User: What chemical problem does this site on the EIIB subunit of the Trueperella glucose PTS transporter pose for an 88-residue minibinder?

Target: MDLDELLAAVGGAENVRKVDMALARIRVGVVDKDLVDKPRLERMGAIGVVVQRRAVQLIFGPEAEQIGMDLARRLFGEPEE

Starting binder: SGYLPEEDLEVARELLKGSMKRGAKKFAEYLRYYLQQMRHLLSPEAREQIREAFREAYAEAKRLGVPESVLEASARIFEALMEEFARQ

Predicted complex (target, then binder):
Amino acid sequence: MDLDELLAAVGGAENVRKVDMALARIRVGVVDKDLVDKPRLERMGAIGVVVQRRAVQLIFGPEAEQIGMDLARRLFGEPEE
Amino acid sequence: SGYLPEEDLEVARELLKGSMKRGAKKFAEYLRYYLQQMRHLLSPEAREQIREAFREAYAEAKRLGVPESVLEASARIFEALMEEFARQ
Repeated sequence: MDLDELLAAVGGAENVRKVDMALARIRVGVVDKDLVDKPRLERMGAIGVVVQRRAVQLIFGPEAEQIGMDLARRLFGEPEE
Repeated sequence: SGYLPEEDLEVARELLKGSMKRGAKKFAEYLRYYLQQMRHLLSPEAREQIREAFREAYAEAKRLGVPESVLEASARIFEALMEEFARQ
């Protein structure tokens, strides 16, 4: 999974407000839902993409937790930094 | 209450539909993962909500052209896995 491509598909780092992992999906809080590239996310392996007013829900199966943790680390860094 | 919020049901519908589009094997893999992740929330009410989500996803997958053999296999897998997790 290319994190730069994932970021681009959700509208770039400036479009991401929050990243949560819960119940078999990644919830990405977004500023502008219209910047979310659903077809690109599907080509990257998402079996489901639910675009909501302030979030996009990404369904990647068992690897979702690791992808979400990696994305959150890229965007918000390690603790104490 | 034992009911799942609508946000979780939207995810369930998309997971069920999307995995059926990928075939019965992928459906089994993703459904098992989903039920495992939400095991602590599988009240009788939540299970009924998931059954309704499956009925909706099945109808949508059929409209999208998923082969009948895949739909029928997915339905058998769905019932088997729901029964397996109901024994908890």

Advisor: The binder has to cover a patch that is partly charged and partly nonpolar. The target's strands present Arg25, Arg27 and Gln57 alongside Ile47, Val50 and Ile59, while its loops add Leu23, Ala24, Gln52, Gly61 and Pro62. Binder helix 1 lies mainly over the strands and helix 2 mainly over the loops. All structures and outcomes here are computed, and none has been checked by experiment. Each variant is compared with the template, the best design so far.

User: Binder Glu10, in helix 1, hydrogen-bonds to the target's Gln52. What does Glu10Trp do?

Advisor: It ranks lower. Tryptophan rests on the target's Val50, which apparently does not repay the lost hydrogen bond and several lost helix 2 contacts.

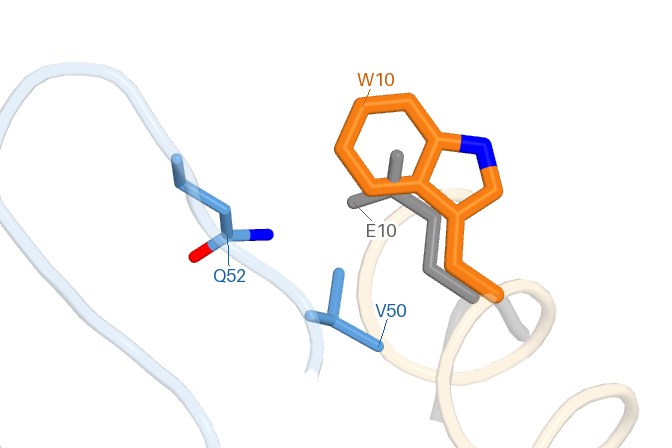
Glu10Trp beside target Val50 and Gln52, with the old side chain gray, the new one orange and target residues blue. The close-ups each come from a single predicted structure, whose polar contacts are dashed; a bond that most other predictions lack is treated as absent in the text.

User: Nearby, binder Asp8 forms a salt bridge with the target's Arg25. How about Asp8Ser?

Advisor: The substitution is predicted to be deleterious. Serine only grazes target Leu23, and losing the charge pair is the likely cost.

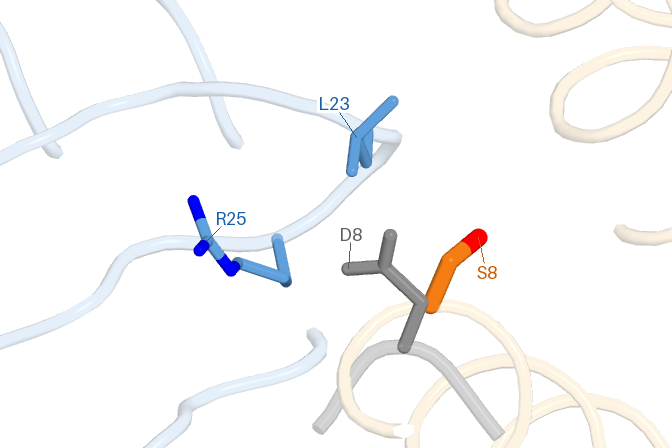
Asp8Ser with target Leu23 and Arg25.

User: In helix 2, binder Tyr33 covers the target's Ala24, Gly61 and Pro62. And Tyr33Phe?

Advisor: It ranks about level. Phenylalanine keeps all three contacts, so the hydroxyl seems dispensable.

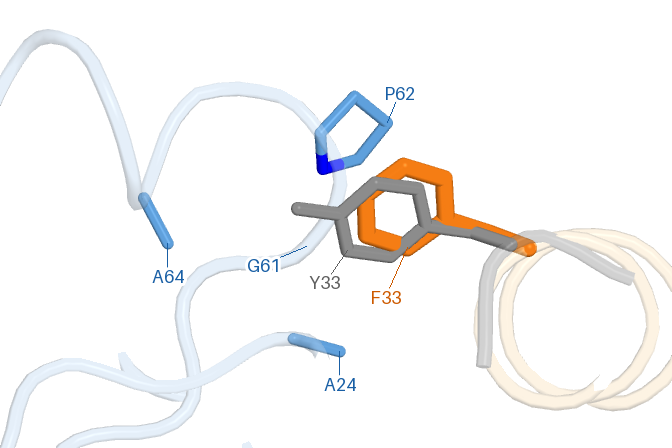
Tyr33Phe with target Ala24, Gly61 and Pro62.

User: Binder Arg22, in helix 1, leans on the target's Ile47. What happens with Arg22Lys?

Advisor: The change is predicted to be neutral. Lysine also reaches Ile47, presumably because both side chains have a long nonpolar stem.

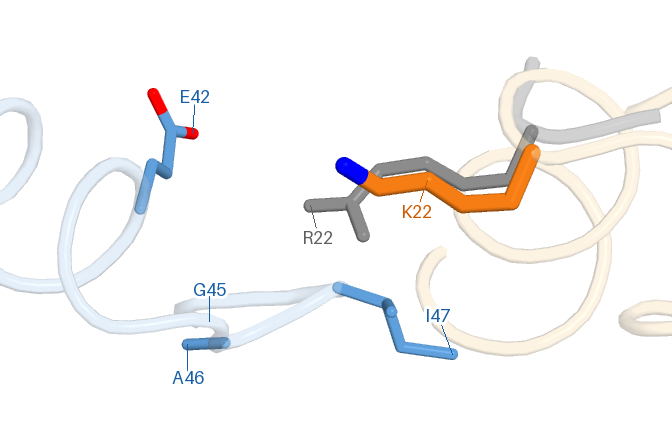
Arg22Lys near target Gly45, Ala46 and Ile47.

User: Binder Leu15, also in helix 1, sits against the target's Ile59. How does Leu15Ile fare?

Advisor: It underperforms in silico. The Ile59 contact survives, but binder Tyr30 loses target Phe60 and binder Gln37 loses target Leu23. Branching next to the backbone may suit this helical position less well.

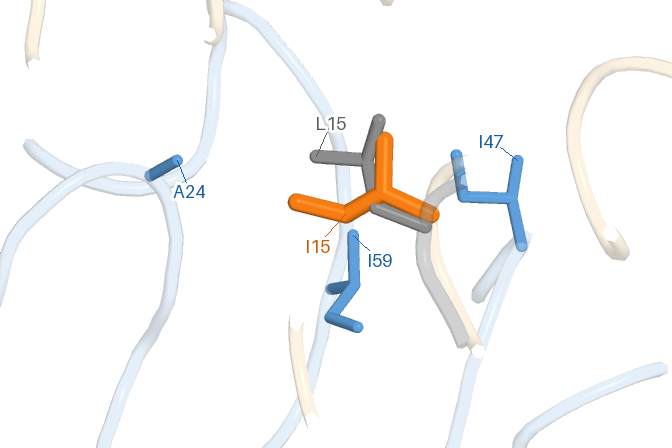
Leu15Ile with target Ala24, Ile47 and Ile59.

User: Binder Glu7, in helix 1, makes salt bridges to the target's Arg25 and Arg27 and a hydrogen bond to its Gln57. What of Glu7Arg?

Advisor: This variant is expected to be a weaker binder. It puts a positive charge close to both arginines, probably turning attraction into repulsion.

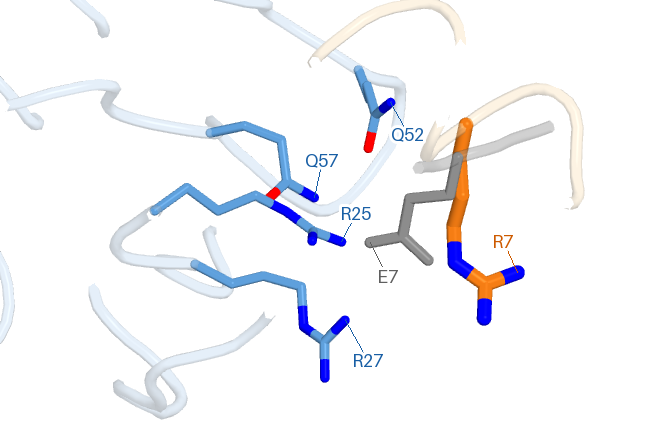
Glu7Arg with target Arg25, Arg27 and Gln57.

User: What does Tyr33Asn do, replacing the binder's ring over target Ala24, Gly61 and Pro62?

Advisor: The ranking hardly moves. Asparagine touches only Pro62, so this template appears to tolerate less coverage of the loops.

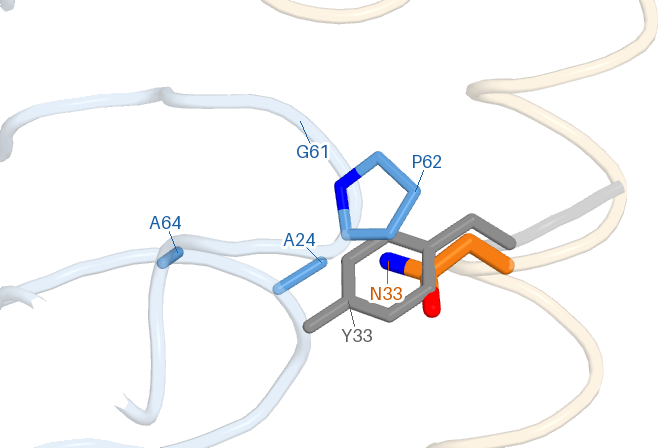
Tyr33Asn with target Ala24, Gly61 and Pro62.

User: Binder Val11, in helix 1, nestles among the target's Arg25, Gln57 and Ile59. What about Val11Tyr?

Advisor: It ranks far lower, and the complex can no longer be modelled with confidence. There are no reliable contacts to read, but the ring is plausibly too large for the space.

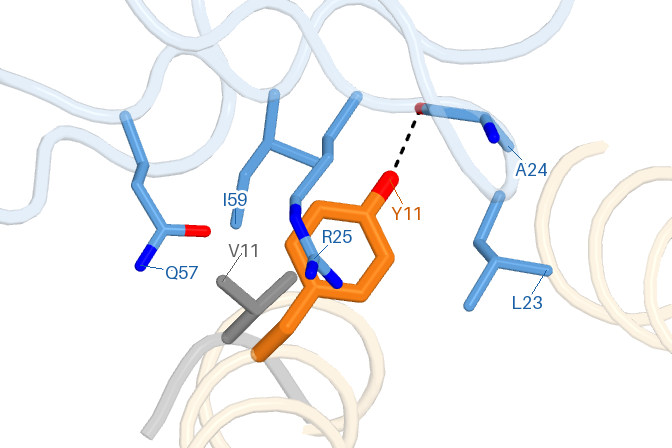
Val11Tyr with target Arg25, Gln57 and Ile59.

User: Binder Tyr30, in helix 2, lies on the target's Ile47, Phe60 and Gly61. How does Tyr30Asp compare?

Advisor: It is predicted to be neutral. Aspartate keeps only Ile47, while binder Arg22 gains a hydrogen bond to the backbone of target Gly45, which may offset the lost packing.

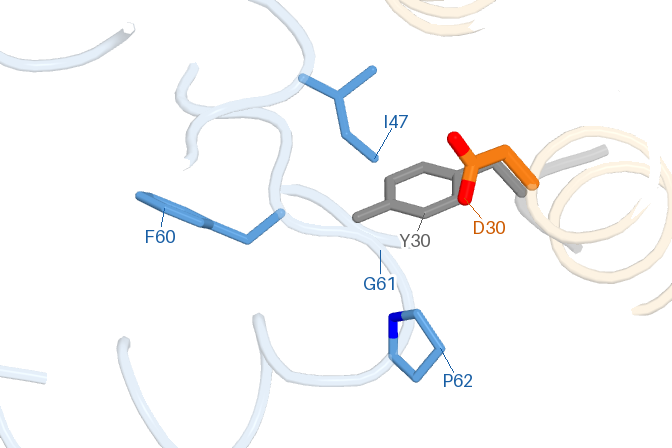
Tyr30Asp with target Ile47, Phe60 and Gly61.

User: And Tyr30Arg, in place of that same ring?

Advisor: That one ranks lower. Arginine reaches target Ile47 and Gly61 but not Phe60, and binder Gln37 loses target Leu23. Aspartate retains less without penalty, so contacts alone do not explain this; a long cationic side chain may sit poorly here.

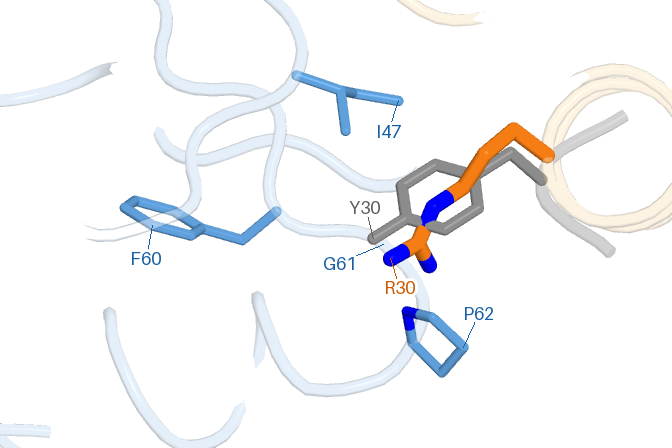
Tyr30Arg with target Ile47, Phe60 and Gly61.

User: Back at binder Leu15, which touches target Ile59, what does Leu15Tyr give?

Advisor: It outperforms the template in silico and takes its place. Tyrosine keeps Ile59 and adds the target's Ala24 and Gly61, although binder Tyr30 loses target Phe60. The ring probably bridges strand and loops in a way that neither leucine nor isoleucine can.

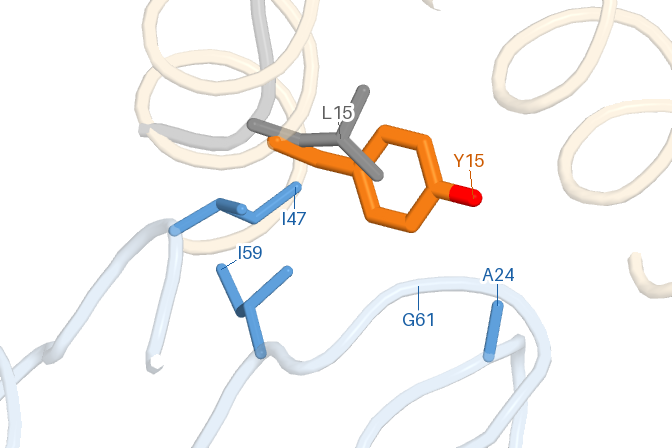
Leu15Tyr with target Ala24, Ile47, Ile59 and Gly61.

User: With Tyr15 in place, binder Tyr30 touches the target's Ile47 and Pro62. What about Tyr30Leu?

Advisor: The variant is expected to be a stronger binder and becomes the template, carrying both substitutions. Leucine keeps both contacts, and binder Arg22 gains a hydrogen bond to the backbone of target Ala46. A smaller nonpolar side chain may let this region settle more closely.

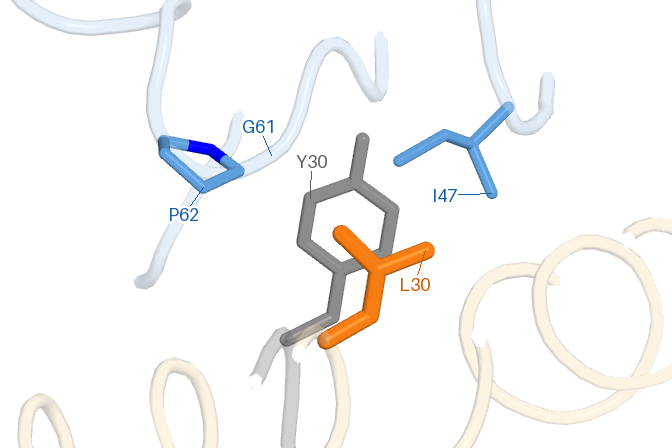
Tyr30Leu with target Ile47, Gly61 and Pro62.

User: Binder Tyr33 still covers target Ala24, Gly61 and Pro62. How does Tyr33Asp do?

Advisor: It ranks lower. Aspartate merely brushes Gly61 and Pro62, binder Leu30 loses Pro62, and binder Tyr34 and Leu41 lose target Leu23. New polar contacts elsewhere, including binder Gln37 to the Ala24 backbone, seem not to make up for the lost packing.

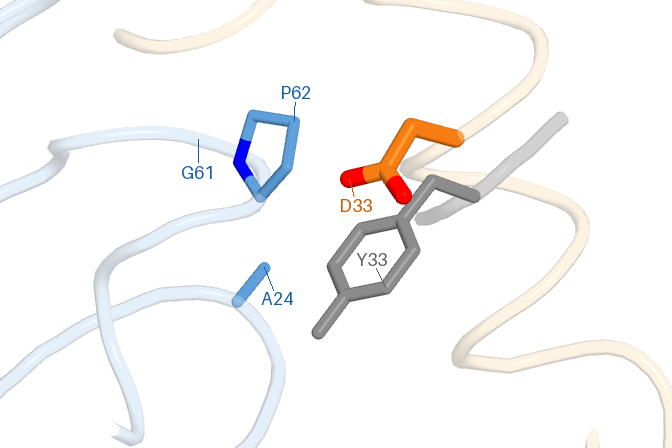
Tyr33Asp with target Ala24, Gly61 and Pro62.

User: What about Val11Phe, where the binder's valine meets target Arg25, Gln57 and Ile59?

Advisor: It is predicted to be strongly deleterious, and no trustworthy binding arrangement emerges. Since tyrosine behaves alike, bulk is a likelier cause than the hydroxyl.

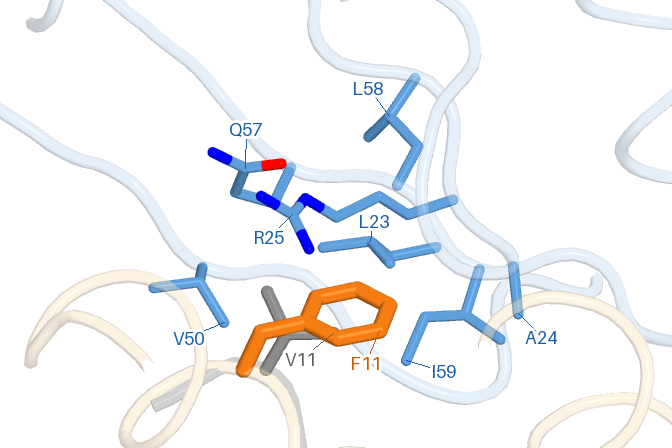
Val11Phe with target Arg25, Val50, Gln57 and Ile59.

User: In this template, binder Glu7 pairs with target Arg27 and both hydrogen-bonds to and lies against target Gln57. What does Glu7Arg do here?

Advisor: It underperforms in silico again. The new arginine sits near Arg27, so like charges probably count against it in both backgrounds.

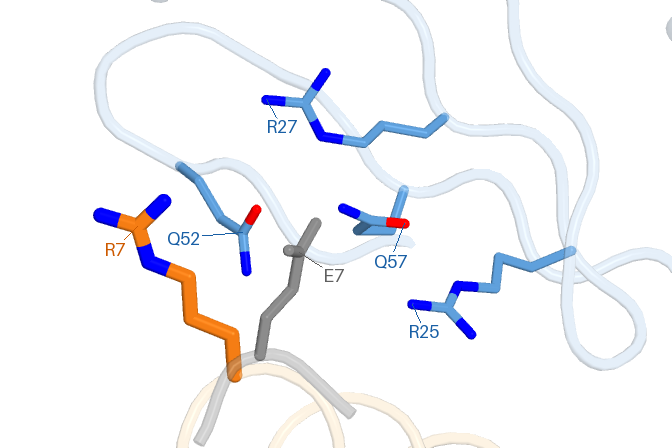
Glu7Arg with target Arg25, Arg27 and Gln57.

User: And Val11Leu, at the binder position amid target Arg25, Gln57 and Ile59?

Advisor: It ranks lower, though less drastically than the aromatics. Leucine trades Ile59 for target Val50, binder Asp8 loses its salt bridge, and target Gln52 bonds to binder Glu7 instead of Glu10. Even one extra carbon seems to shift helix 1.

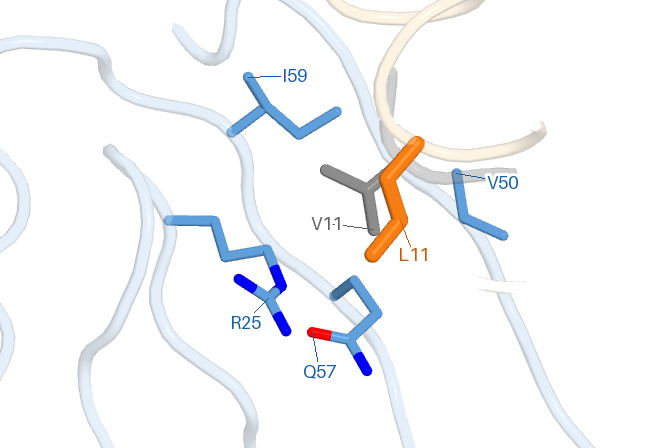
Val11Leu with target Arg25, Val50, Gln57 and Ile59.

User: How does Tyr33Gln fare in place of the binder's ring on target Ala24, Gly61 and Pro62?

Advisor: A weaker binder is expected. Glutamine touches only Pro62, which binder Leu30 loses, and binder Met38 replaces Leu41 against target Leu23. Thinner coverage of the loops is the probable cost in this template.

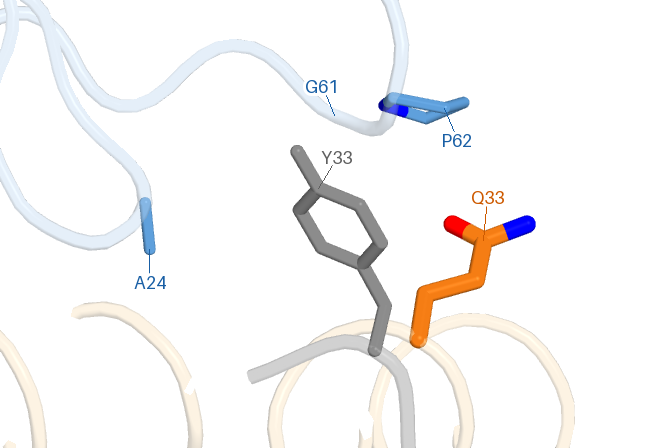
Tyr33Gln with target Ala24, Gly61 and Pro62.

User: What does Tyr33Asn do to those same contacts, now that the binder carries Tyr15 and Leu30?

Advisor: This time it ranks lower. Asparagine again keeps only target Pro62, and binder Tyr34 and Leu41 lose target Leu23, despite some gains elsewhere. Because the substitution is neutral in the starting design, the ring may matter more once position 30 is no longer aromatic, though Tyr15 could also contribute.

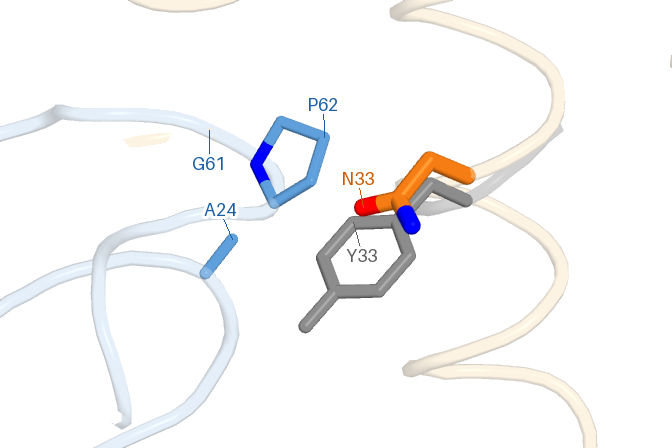
Tyr33Asn with target Ala24, Gly61 and Pro62.

User: Binder Leu30 rests on the target's Ile47 and Pro62. What about Leu30Ile?

Advisor: It ranks far lower. Isoleucine keeps only Ile47, and binder Tyr34 loses target Leu23 and Ala24, though binder Tyr15 gains a hydrogen bond to the Ala24 backbone. Branching near the backbone may disturb helix 2, but the contacts do not fully explain so large a drop.

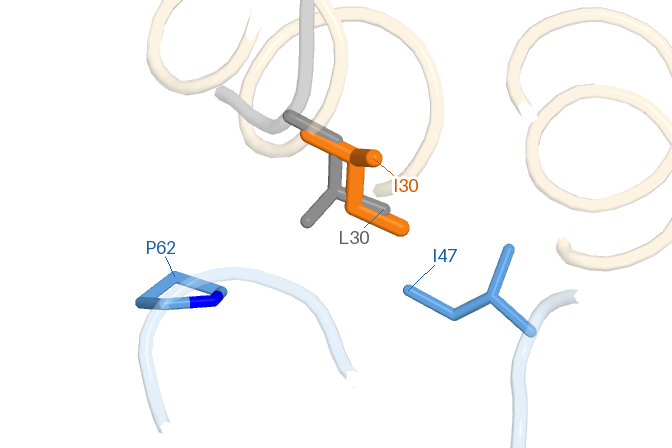
Leu30Ile with target Ile47 and Pro62.

User: Which design is best overall?

Advisor: The one carrying Leu15Tyr/Tyr30Leu, which ranks far higher than the start and has a confidently predicted interface.

Final binder: SGYLPEEDLEVAREYLKGSMKRGAKKFAELLRYYLQQMRHLLSPEAREQIREAFREAYAEAKRLGVPESVLEASARIFEALMEEFARQ

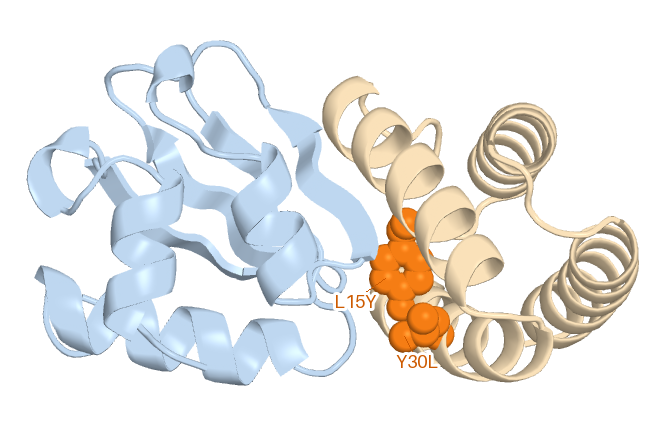
The final complex, with the target pale blue, the binder pale orange and the side chains of Leu15Tyr/Tyr30Leu as orange spheres.

User: What does this target want from a binder?

Advisor: On helix 1, the predictions favor acidic residues at positions 7 and 8, facing the target's Arg27 and Arg25, and a glutamate at 10 to hydrogen-bond with its Gln52. They favor a small valine at 11 and a tyrosine at 15, which in the final model spans target Ala24, Ile47 and Ile59. Position 22 accepts arginine or lysine in the starting design, though lysine is untested in the final one, where arginine bonds to the backbone of target Gly45 and Ala46.

On helix 2, they favor leucine at 30 against target Ile47 and Pro62, together with an aromatic ring at 33 over target Ala24, Gly61 and Pro62. They disfavor positive charge at 7, anything bulkier than valine at 11, isoleucine at 15 or 30, arginine at 30 and, once Tyr15 and Leu30 are present, smaller polar side chains at 33.